# Tuning a minibinder against signal transduction protein TRAP

The target is signal transduction protein TRAP.

Target sequence: MYVVTNRIKMKKGFAEKLAPMFTKGGALQEMKGFIKVETWNMQDIEEHDELHVNMWWEELEDFEVWKNSDAFKQAHNHGGDSNKDKGESPMLGSEIAIAKVETTIEPK

Starting binder: GEEILKEIAYLLREVGSEAVQFLFLPGLDFMEGNKDDPEAQKLAQEFFQIIKIYLKSKLKKLKKKLQ

Predicted complex (target, then binder):
């Protein structure tokens, strides 16, 4: 069992605002090997928000199949260069971490 | 709409950010699963705008490094 985490740094206020996007459900829930998604609003950070989107998968291959799904391929290449987009994104950075779950204990 | 999704897909291919790709896919599922909810559609559009602006900034930085 594996956890794939996207660690997302954001301007203050945006972790709580955006977290529902990742847990409303949909086609992800039907994928082979999908276990759950859980979003963590990281605490004790003063300067920004940090949201961890954690995905549990039975196998890393199951995650790779989802990552390469047709939904992304259906978005075709017609790049628009638009100067309409003002300002900076509240998203400050994003990085992936992968962990194997070795052991678990649960309450009685 | 559909135009912003095409822009994001283009930017993802140019920037090559796997981390942002993992944000984009759940956003698509959310939008498709909530077609009849105007507030959900508004949140999805705002989310896609956040991703687009972020990717455009990354692409500009990449182009500067290649010069």
């Amino acid at each position: 069992m594996y956890v794939v985490t996207n660690r997302i740094k954001m301007k203050k206020g945006f972790a709580e605002k955006l977290a529902p996007m990742f847990t409303k459900g949909g086609a992800l829930q039907e994928m082979k090997g999908f276990i759950k998604v859980e979003t963590w609003n990281m605490q004790d950070i003063e300067e920004h928000d940090e949201l961890h989107v954690n995905m549990w998968w039975e196998e890393l291959e199951d995650f790779e199949v989802w990552k390469n799904s047709d939904a992304f391929k259906q978005a075709h290449n017609h790049g628009g260069d638009s100067n309409k987009d003002k300002g900076e994104s509240p998203m400050l950075g994003s990085e992936i971490a992968i962990a194997k779950v070795e052991t678990t204990i649960e309450p009685k | 709409g559909e135009e912003i999704l095409k822009e994001i897909a283009y930017l993802l291919r140019e920037v090559g950010s796997e981390a942002v790709q993992f944000l984009f896919l759940p956003g698509l599922d959310f939008m498709e699963g909530n077609k009849d909810d105007p507030e959900a559609q508004k949140l999805a559009q705002e989310f896609f705008q956040i991703i687009k602006i972020y990717l455009k900034s990354k692409l500009k930085k990449l182009k500067k490094k290649l010069q």

However plausible they look, all structures and binding effects here are predictions, not measurements.

## 1. A19Y and K56L

Q: Binder Ala19 makes a backbone hydrogen bond to target Asn6 and rests on Ser94, Glu95 and Ile96, while binder Lys56 bonds to target Ser82 and Asp85. Is A19Y with K56L predicted to help or harm the complex?

A: Harm it. No reliable bound structure emerges. Tyrosine may crowd the target's strands, and leucine cannot form a salt bridge.

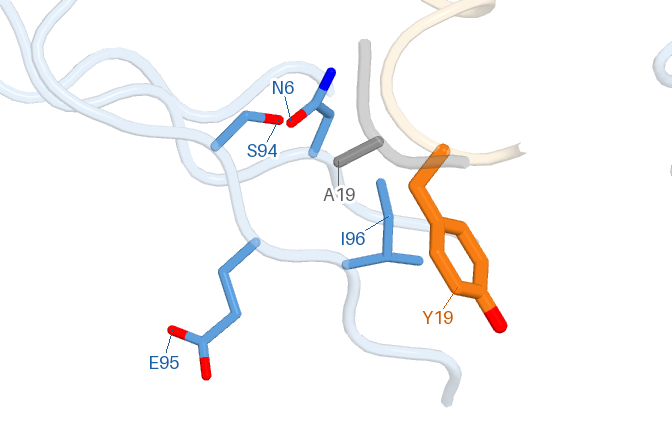
A19Y near target Asn6, Ser94 and Ile96, with the old side chain gray, the new one orange and the target's residues blue. Only one of the repeated predictions is pictured each time, with dashes for its possible hydrogen bonds; a bond that most other predictions lack is treated as absent in the text.

## 2. A19S and F22W

Q: Next to that same alanine's site, binder Phe22 touches target Phe63, Lys67 and Ile96. If we make A19S and F22W, do we lose predicted affinity?

A: No, we gain it, and both mutations stay. Ser19 adds a hydrogen bond to target Ser94. Trp22 keeps the old contacts and reaches target Thr5, Asn6, Val53, Met55 and Trp66, apparently filling a largely hydrophobic pocket better.

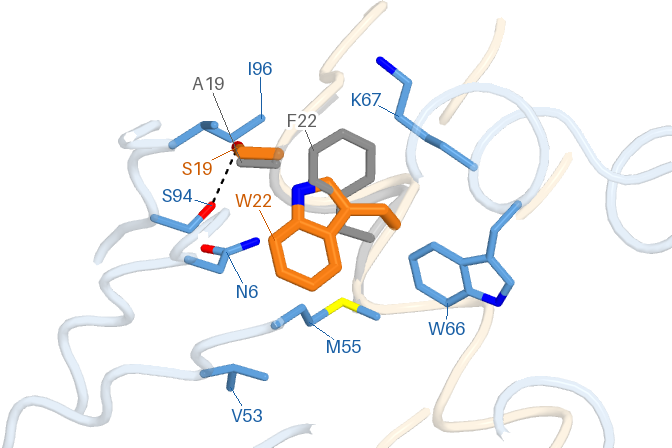
F22W and A19S with target Asn6, Val53, Met55, Trp66 and Ser94.

## 3. S19T and L25F

Q: Binder Ser19 bonds to target Asn6 and Ser94, and binder Leu25 lies against target Trp66 and Lys67. Should S19T with L25F keep, gain or lose binding?

A: It is predicted to lose binding. Thr19 keeps both bonds and Phe25 meets target Trp66, Ala71 and Phe72, but binder Trp22 loses target Lys67. The extra bulk may disturb the helix's seating.

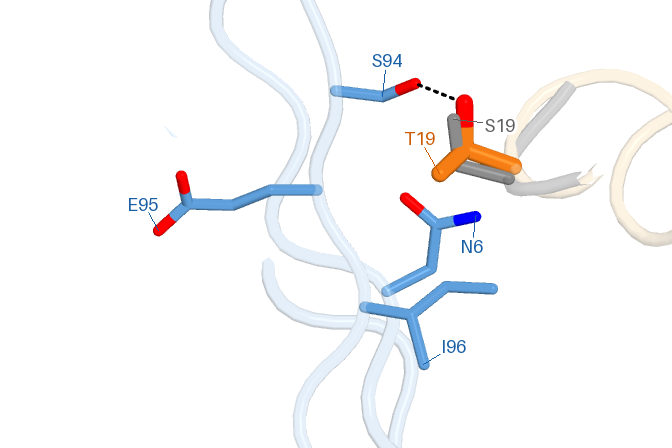
S19T beside target Asn6, Ser94, Glu95 and Ile96.

## 4. L5I, W22F, D29N and K52L

Q: In the binder, Leu5 grazes target Ala75, Trp22 fills its pocket, Asp29 contacts target Ala27 and Leu28, and Lys52 pairs with target Asp85. Do L5I, W22F, D29N and K52L give a stronger predicted partner than the best design so far?

A: No, a weaker one. Phe22 misses target Val53, Met55 and Trp66, while Ile5 and Leu52 make no lasting contact. Asn29 bonds to the backbone of target Lys24 and Ala27. The emptier pocket and missing salt bridge are likely costs.

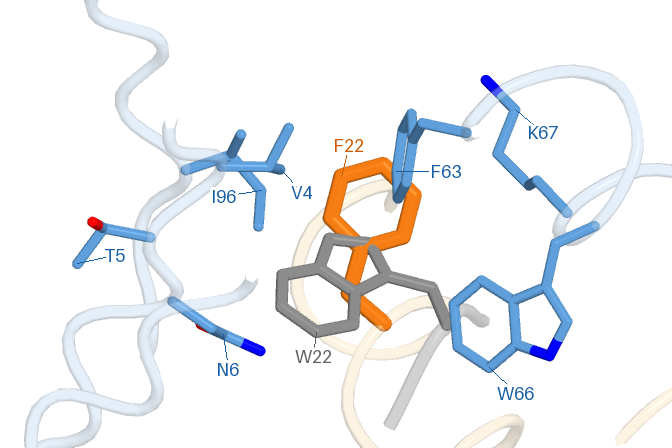
W22F among target Asn6, Phe63, Trp66, Lys67 and Ile96.

## 5. L23V and F24L

Q: Binder Leu23 touches target Asn6, Ile8 and Phe22, and binder Phe24 touches target Phe72. Claim: L23V with F24L is predicted to bind about as well as the best design so far. True or false?

A: False; it binds worse in the model. Leu24 still meets target Phe72, but Val23 no longer reaches Asn6. The smaller side chains may fill this surface less well.

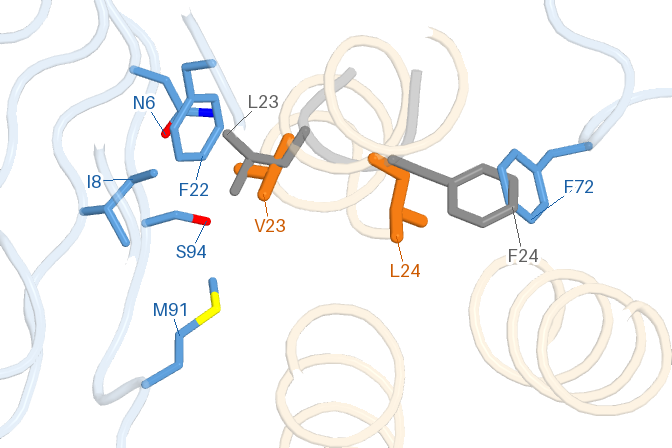
L23V and F24L with target Asn6, Ile8, Phe22 and Phe72.

## 6. E7S, L12I, E18I and Y54W

Q: Binder Glu7 brushes target Gly80 and Asp81, Leu12 touches target Phe72, Glu18 pairs with target Lys67, and Tyr54 covers target Met91 to Gly93. Are E7S, L12I, E18I and Y54W likely to make the binder stickier?

A: No, it is predicted to be far less sticky, with no dependable bound structure. A lost salt bridge or an oversized ring could contribute, but the four effects cannot be separated.

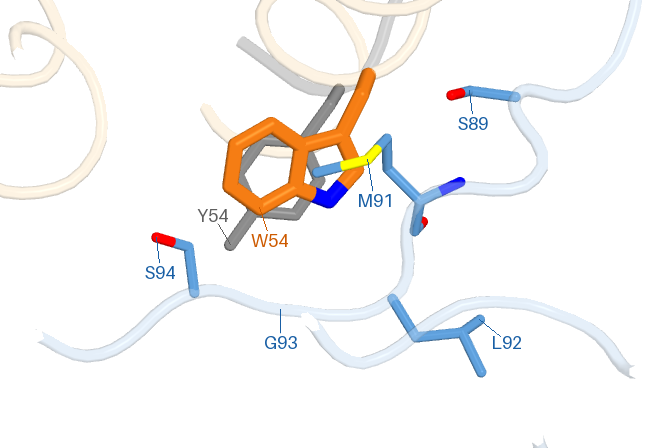
Y54W near target Met91, Leu92 and Gly93.

## 7. G27L and Q49H

Q: Binder Gly27 hardly reaches target Met21, and binder Gln49 hydrogen-bonds to target Asp85. Is G27L with Q49H helpful or harmful in the model?

A: Harmful. Leu27 reaches target Met21, but His49 touches Asp85 without the bond. The binder's third helix also loses contacts with target Lys17, Leu18 and Phe22, so leucine may be wedging it away.

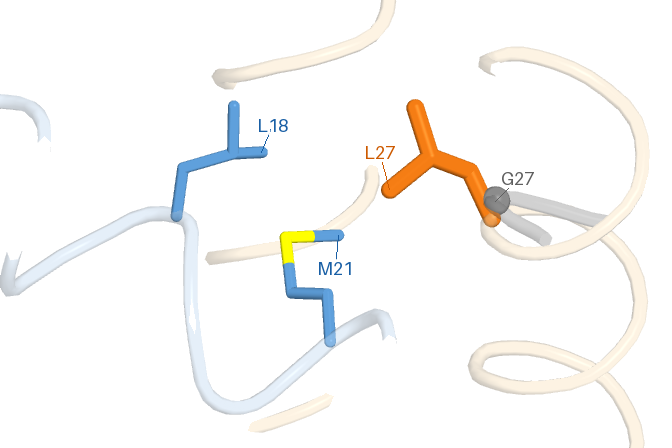
G27L beside target Leu18 and Met21.

## 8. E18D and K52R

Q: Binder Glu18 and Lys52 form salt bridges with target Lys67 and Asp85, respectively. Do E18D and K52R cost us predicted affinity?

A: No, it holds about level, and neither is adopted. Both bridges survive, suggesting that charge matters more than exact shape here.

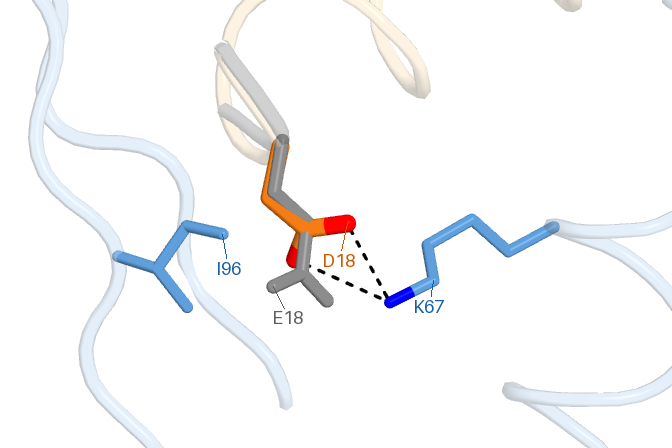
E18D near target Lys67 and Ile96.

## 9. L23F and F30N

Q: Binder Leu23 sits on target Asn6, Ile8 and Phe22, and binder Phe30 on target Pro20, Met21 and Lys24. Would you expect L23F with F30N to keep, gain or lose binding?

A: The prediction is a loss. Phe23 trades target Asn6 for Met91, and Asn30 retains only Lys24. A small polar residue is probably a poor cover for the hydrophobic proline and methionine.

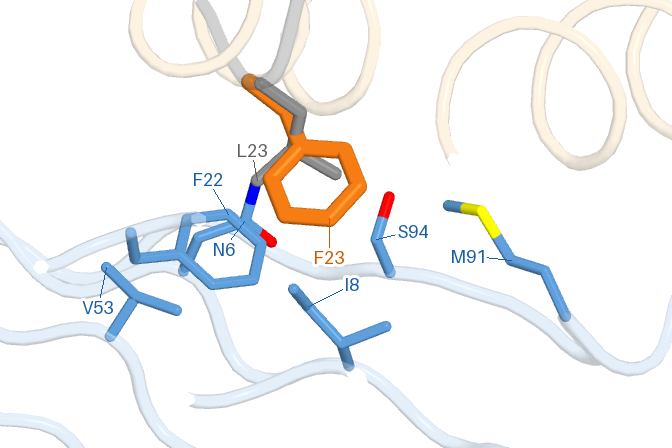
L23F among target Asn6, Ile8, Phe22 and Met91.

## 10. P26S and K56R

Q: Binder Pro26 contacts target Phe22 and Trp66, while binder Lys56 pairs with target Asp81 and Asp85. Do P26S and K56R give the target a stronger computed partner?

A: Yes, and both are carried forward. Ser26 touches only target Phe22, and Arg56 keeps the Asp85 bridge while resting on Asn83. The contacts don't clearly explain the gain, though removing a mid-helix proline may ease strain.

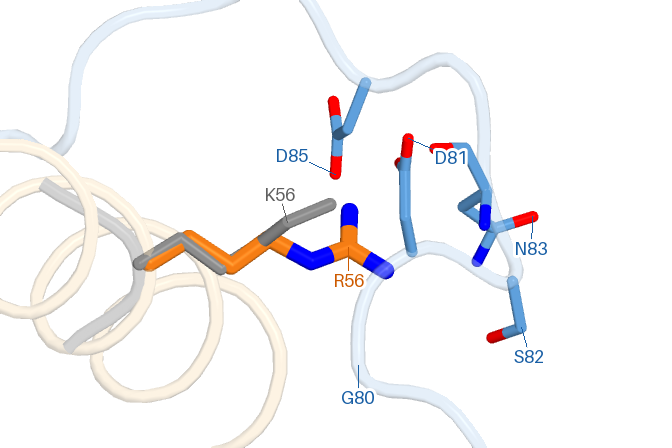
K56R with target Asp81, Asn83 and Asp85.

## 11. L25V and F30Y

Q: Binder Leu25 touches target Trp66 and Lys67, and binder Phe30 now touches target Met21 and Lys24. True or false: L25V with F30Y leaves predicted binding about equal?

A: False; predicted binding improves, and both mutations stay. Val25 meets target Trp66 and Phe72, Tyr30 adds Pro20, and binder Gln21 gains a hydrogen bond to target Asn68. Compact valine may let the helix settle closer, while tyrosine preserves the aromatic cover.

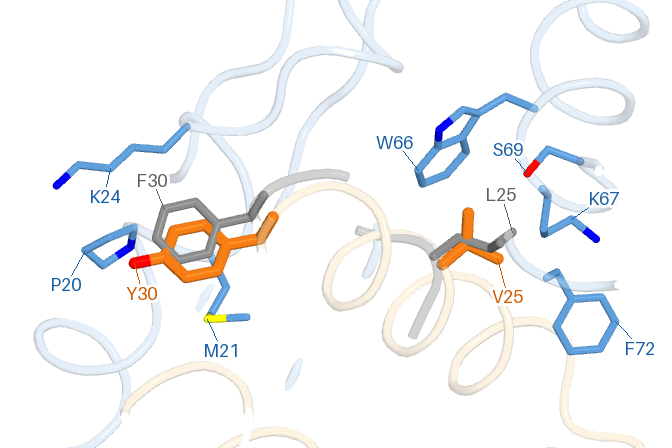
L25V and F30Y with target Pro20, Met21, Lys24, Trp66 and Phe72.

## 12. G1S and E18D

Q: Binder Gly1 has no lasting target contact, and binder Glu18 pairs with target Lys67 near the like-charged Glu64. Are G1S and E18D likely to make the binder stickier?

A: No, predicted binding is about unchanged, so the best design so far stands. Ser1 stays clear of the target. Asp18 keeps the bridge and avoids target Glu64, with no evident benefit.

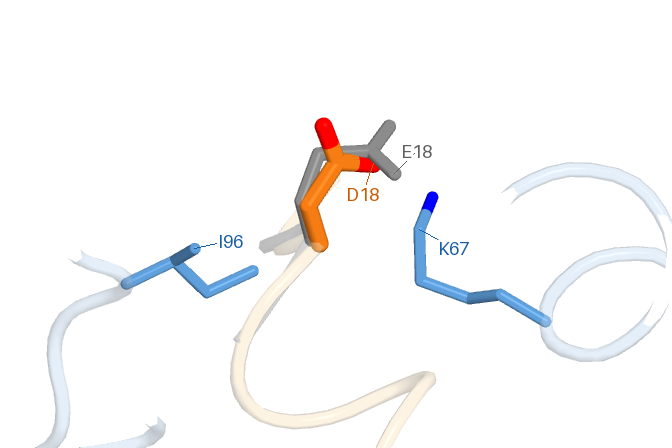
E18D beside target Lys67 and Ile96.

## 13. S26I and Y30W

Q: Binder Ser26 touches target Phe22, and binder Tyr30 spans target Pro20, Met21 and Lys24. Is S26I with Y30W predicted to help or harm?

A: Harm, and by a lot. Ile26 adds target Trp66, and Trp30 swaps Pro20 for Gly25. The binder's third helix loses contacts with target Phe14 and Leu18, hinting that the larger residues prop it away.

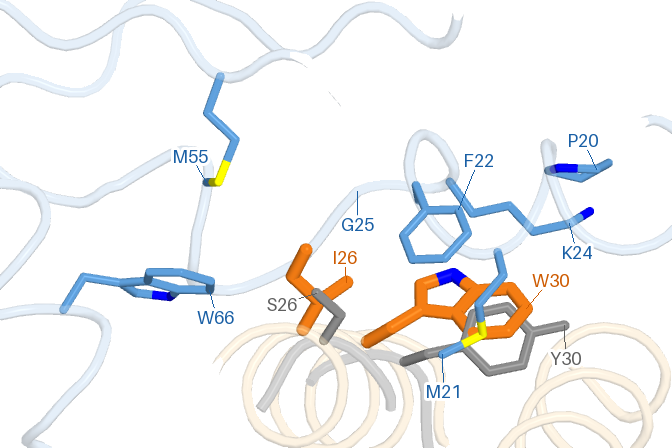
Y30W and S26I with target Pro20, Met21, Phe22, Gly25 and Trp66.

## 14. Q21E and M31I

Q: Binder Gln21 bonds to target Asn68 and the Lys67 backbone and touches Phe72, while binder Met31 has no stable contact. With Q21E and M31I, does computed affinity drop?

A: Yes, it falls. Ile31 remains off the interface, and Glu21 keeps only target Phe72. Both hydrogen bonds vanish, plausibly because a carboxylate cannot donate them as an amide does.

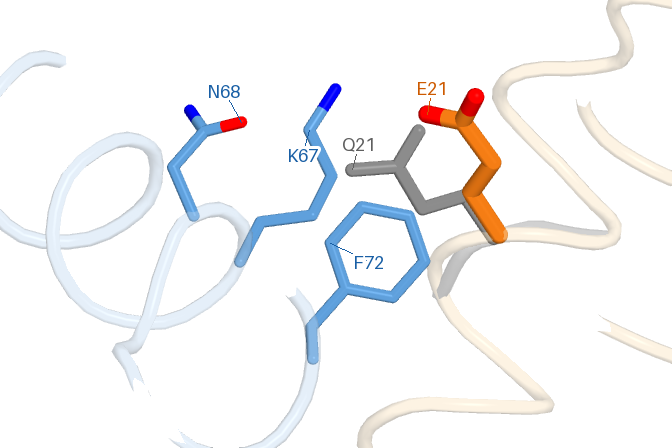
Q21E near target Lys67, Asn68 and Phe72.

## 15. G1S, A9R, E18D and Q21N

Q: Binder Gly1 and Ala9 lack steady contacts here, Glu18 pairs with target Lys67, and Gln21 bonds to target Lys67 and Asn68. Should G1S, A9R, E18D and Q21N keep, gain or lose binding?

A: They are expected to gain it, and all four are kept. Arg9 forms a salt bridge with target Asp70 and lies along Lys73, Gln74 and Asn77, despite the lysine's like charge. Asn21 bonds to the target's Lys67 backbone and Gln74. Since G1S with E18D was neutral earlier, these other two mutations probably supply the gain.

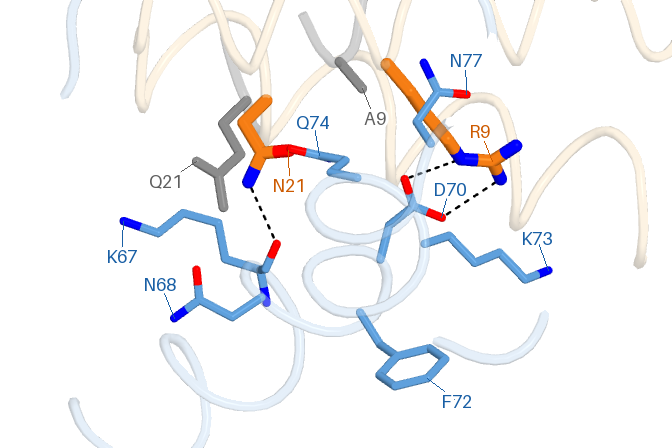
A9R and Q21N with target Lys67, Asp70, Lys73, Gln74 and Asn77.

## 16. V20I and K52E

Q: Binder Val20 skims target Met91 and Ser94, and binder Lys52 pairs with target Asp85. Do V20I and K52E make a stronger predicted partner than the best design so far?

A: No, a weaker one. Ile20 rests on target Met91, and Glu52 switches to Lys86. Meanwhile the binder's first helix loses contacts with target Gln74 and Asn77. Reversing the charge may rearrange this target loop unfavorably.

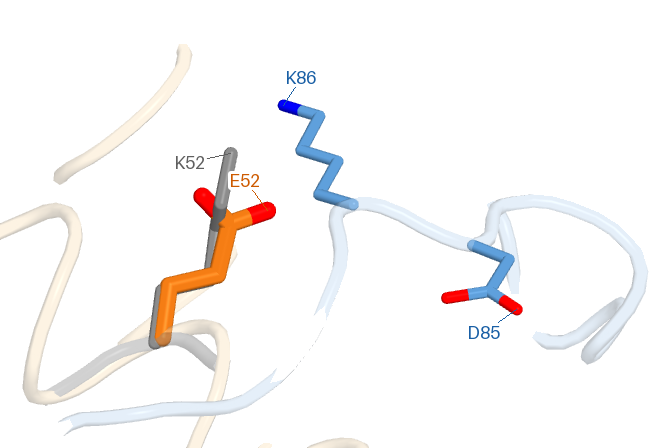
K52E near target Asp85 and Lys86.

## 17. L11I and S26A

Q: Binder Leu11 touches target Asp81, and binder Ser26 touches target Phe22. Claim: L11I with S26A leaves modelled binding about the same. True or false?

A: False; it is predicted to be much worse. Ile11 only grazes target Asp81, Ala26 adds Trp66, and binder Lys6 loses its backbone bond to target Asn77. These small shifts don't explain so large a drop.

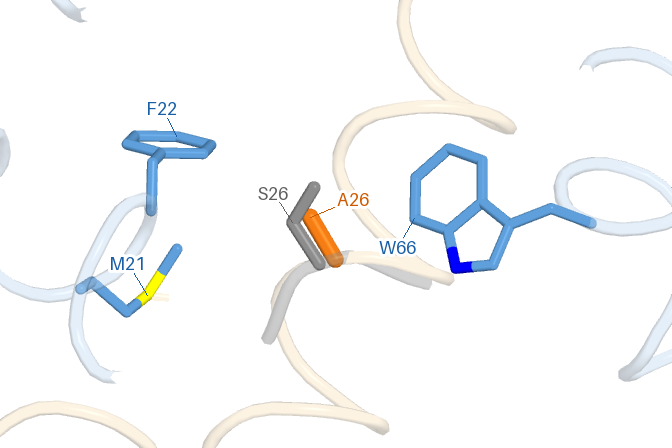
S26A with target Met21, Phe22 and Trp66.

## 18. Y10F and F24Y

Q: Binder Tyr10 lies along target Gly79, Gly80 and Asp81, while binder Phe24 now just brushes target Asp70 and Gln74. Are Y10F and F24Y likely to make the binder stickier?

A: No, less sticky by prediction. Tyr24 gains a hydrogen bond to target Asp70, but Phe10 shifts to His78 and Gly79, and the binder's bonds to target Asn77 disappear. The Tyr10 hydroxyl may suit this polar loop.

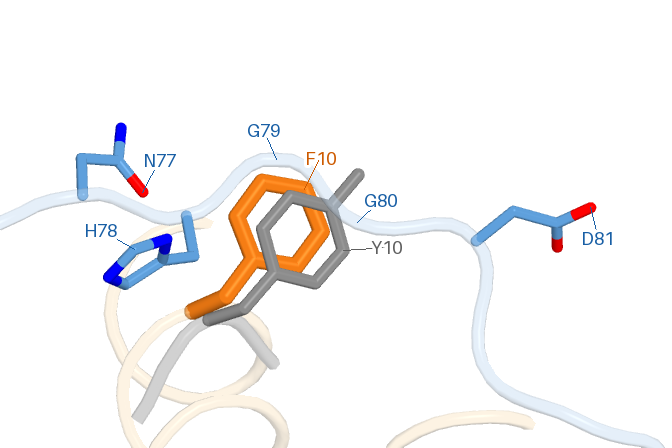
Y10F beside target His78, Gly79, Gly80 and Asp81.

## What this target wants

The best design overall is candidate 15, predicted to bind far better than the start, with a confidently modelled interface. It carries G1S, A9R, E18D, A19S, Q21N, F22W, L25V, P26S, F30Y and K56R.

Final binder: SEEILKEIRYLLREVGSDSVNWLFVSGLDYMEGNKDDPEAQKLAQEFFQIIKIYLRSKLKKLKKKLQ

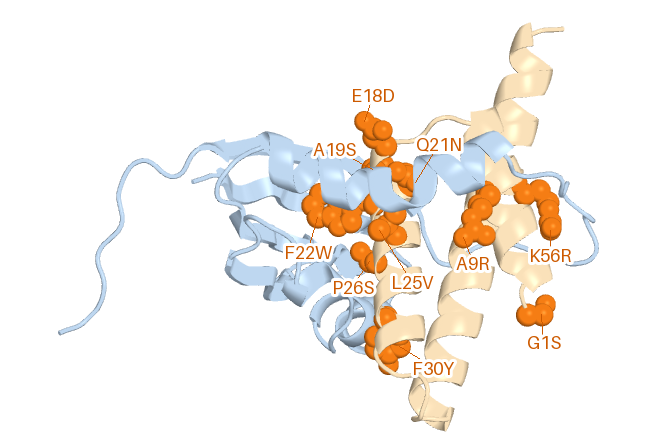
The final complex, with the target pale blue, the binder pale orange and the side chains changed from the start as orange spheres.

Mutations always came in groups, so single-position preferences are inferences. On the binder's second helix, the predictions favor Trp22 in the pocket lined by target Val53, Met55, Phe63 and Trp66. Around it they favor small polar Ser19 and Ser26, a hydrogen-bonding amide at 21, medium-sized Leu23, compact Val25 and aromatic Tyr30. The third helix adds hydrophobic cover, with Phe47, Ile50 and Tyr54 over target Leu18, Met21, Pro90 and Met91.

At the edges, the predictions favor complementary charges: binder Arg9 for target Asp70, an acid at binder 18 for target Lys67, and basic residues at binder 52 and 56 for target Asp81 and Asp85. They disfavor removing or reversing those charges, replacing Ser26 with alanine or isoleucine, and adding bulk beyond the final residues at binder positions 19, 25, 27 and 30.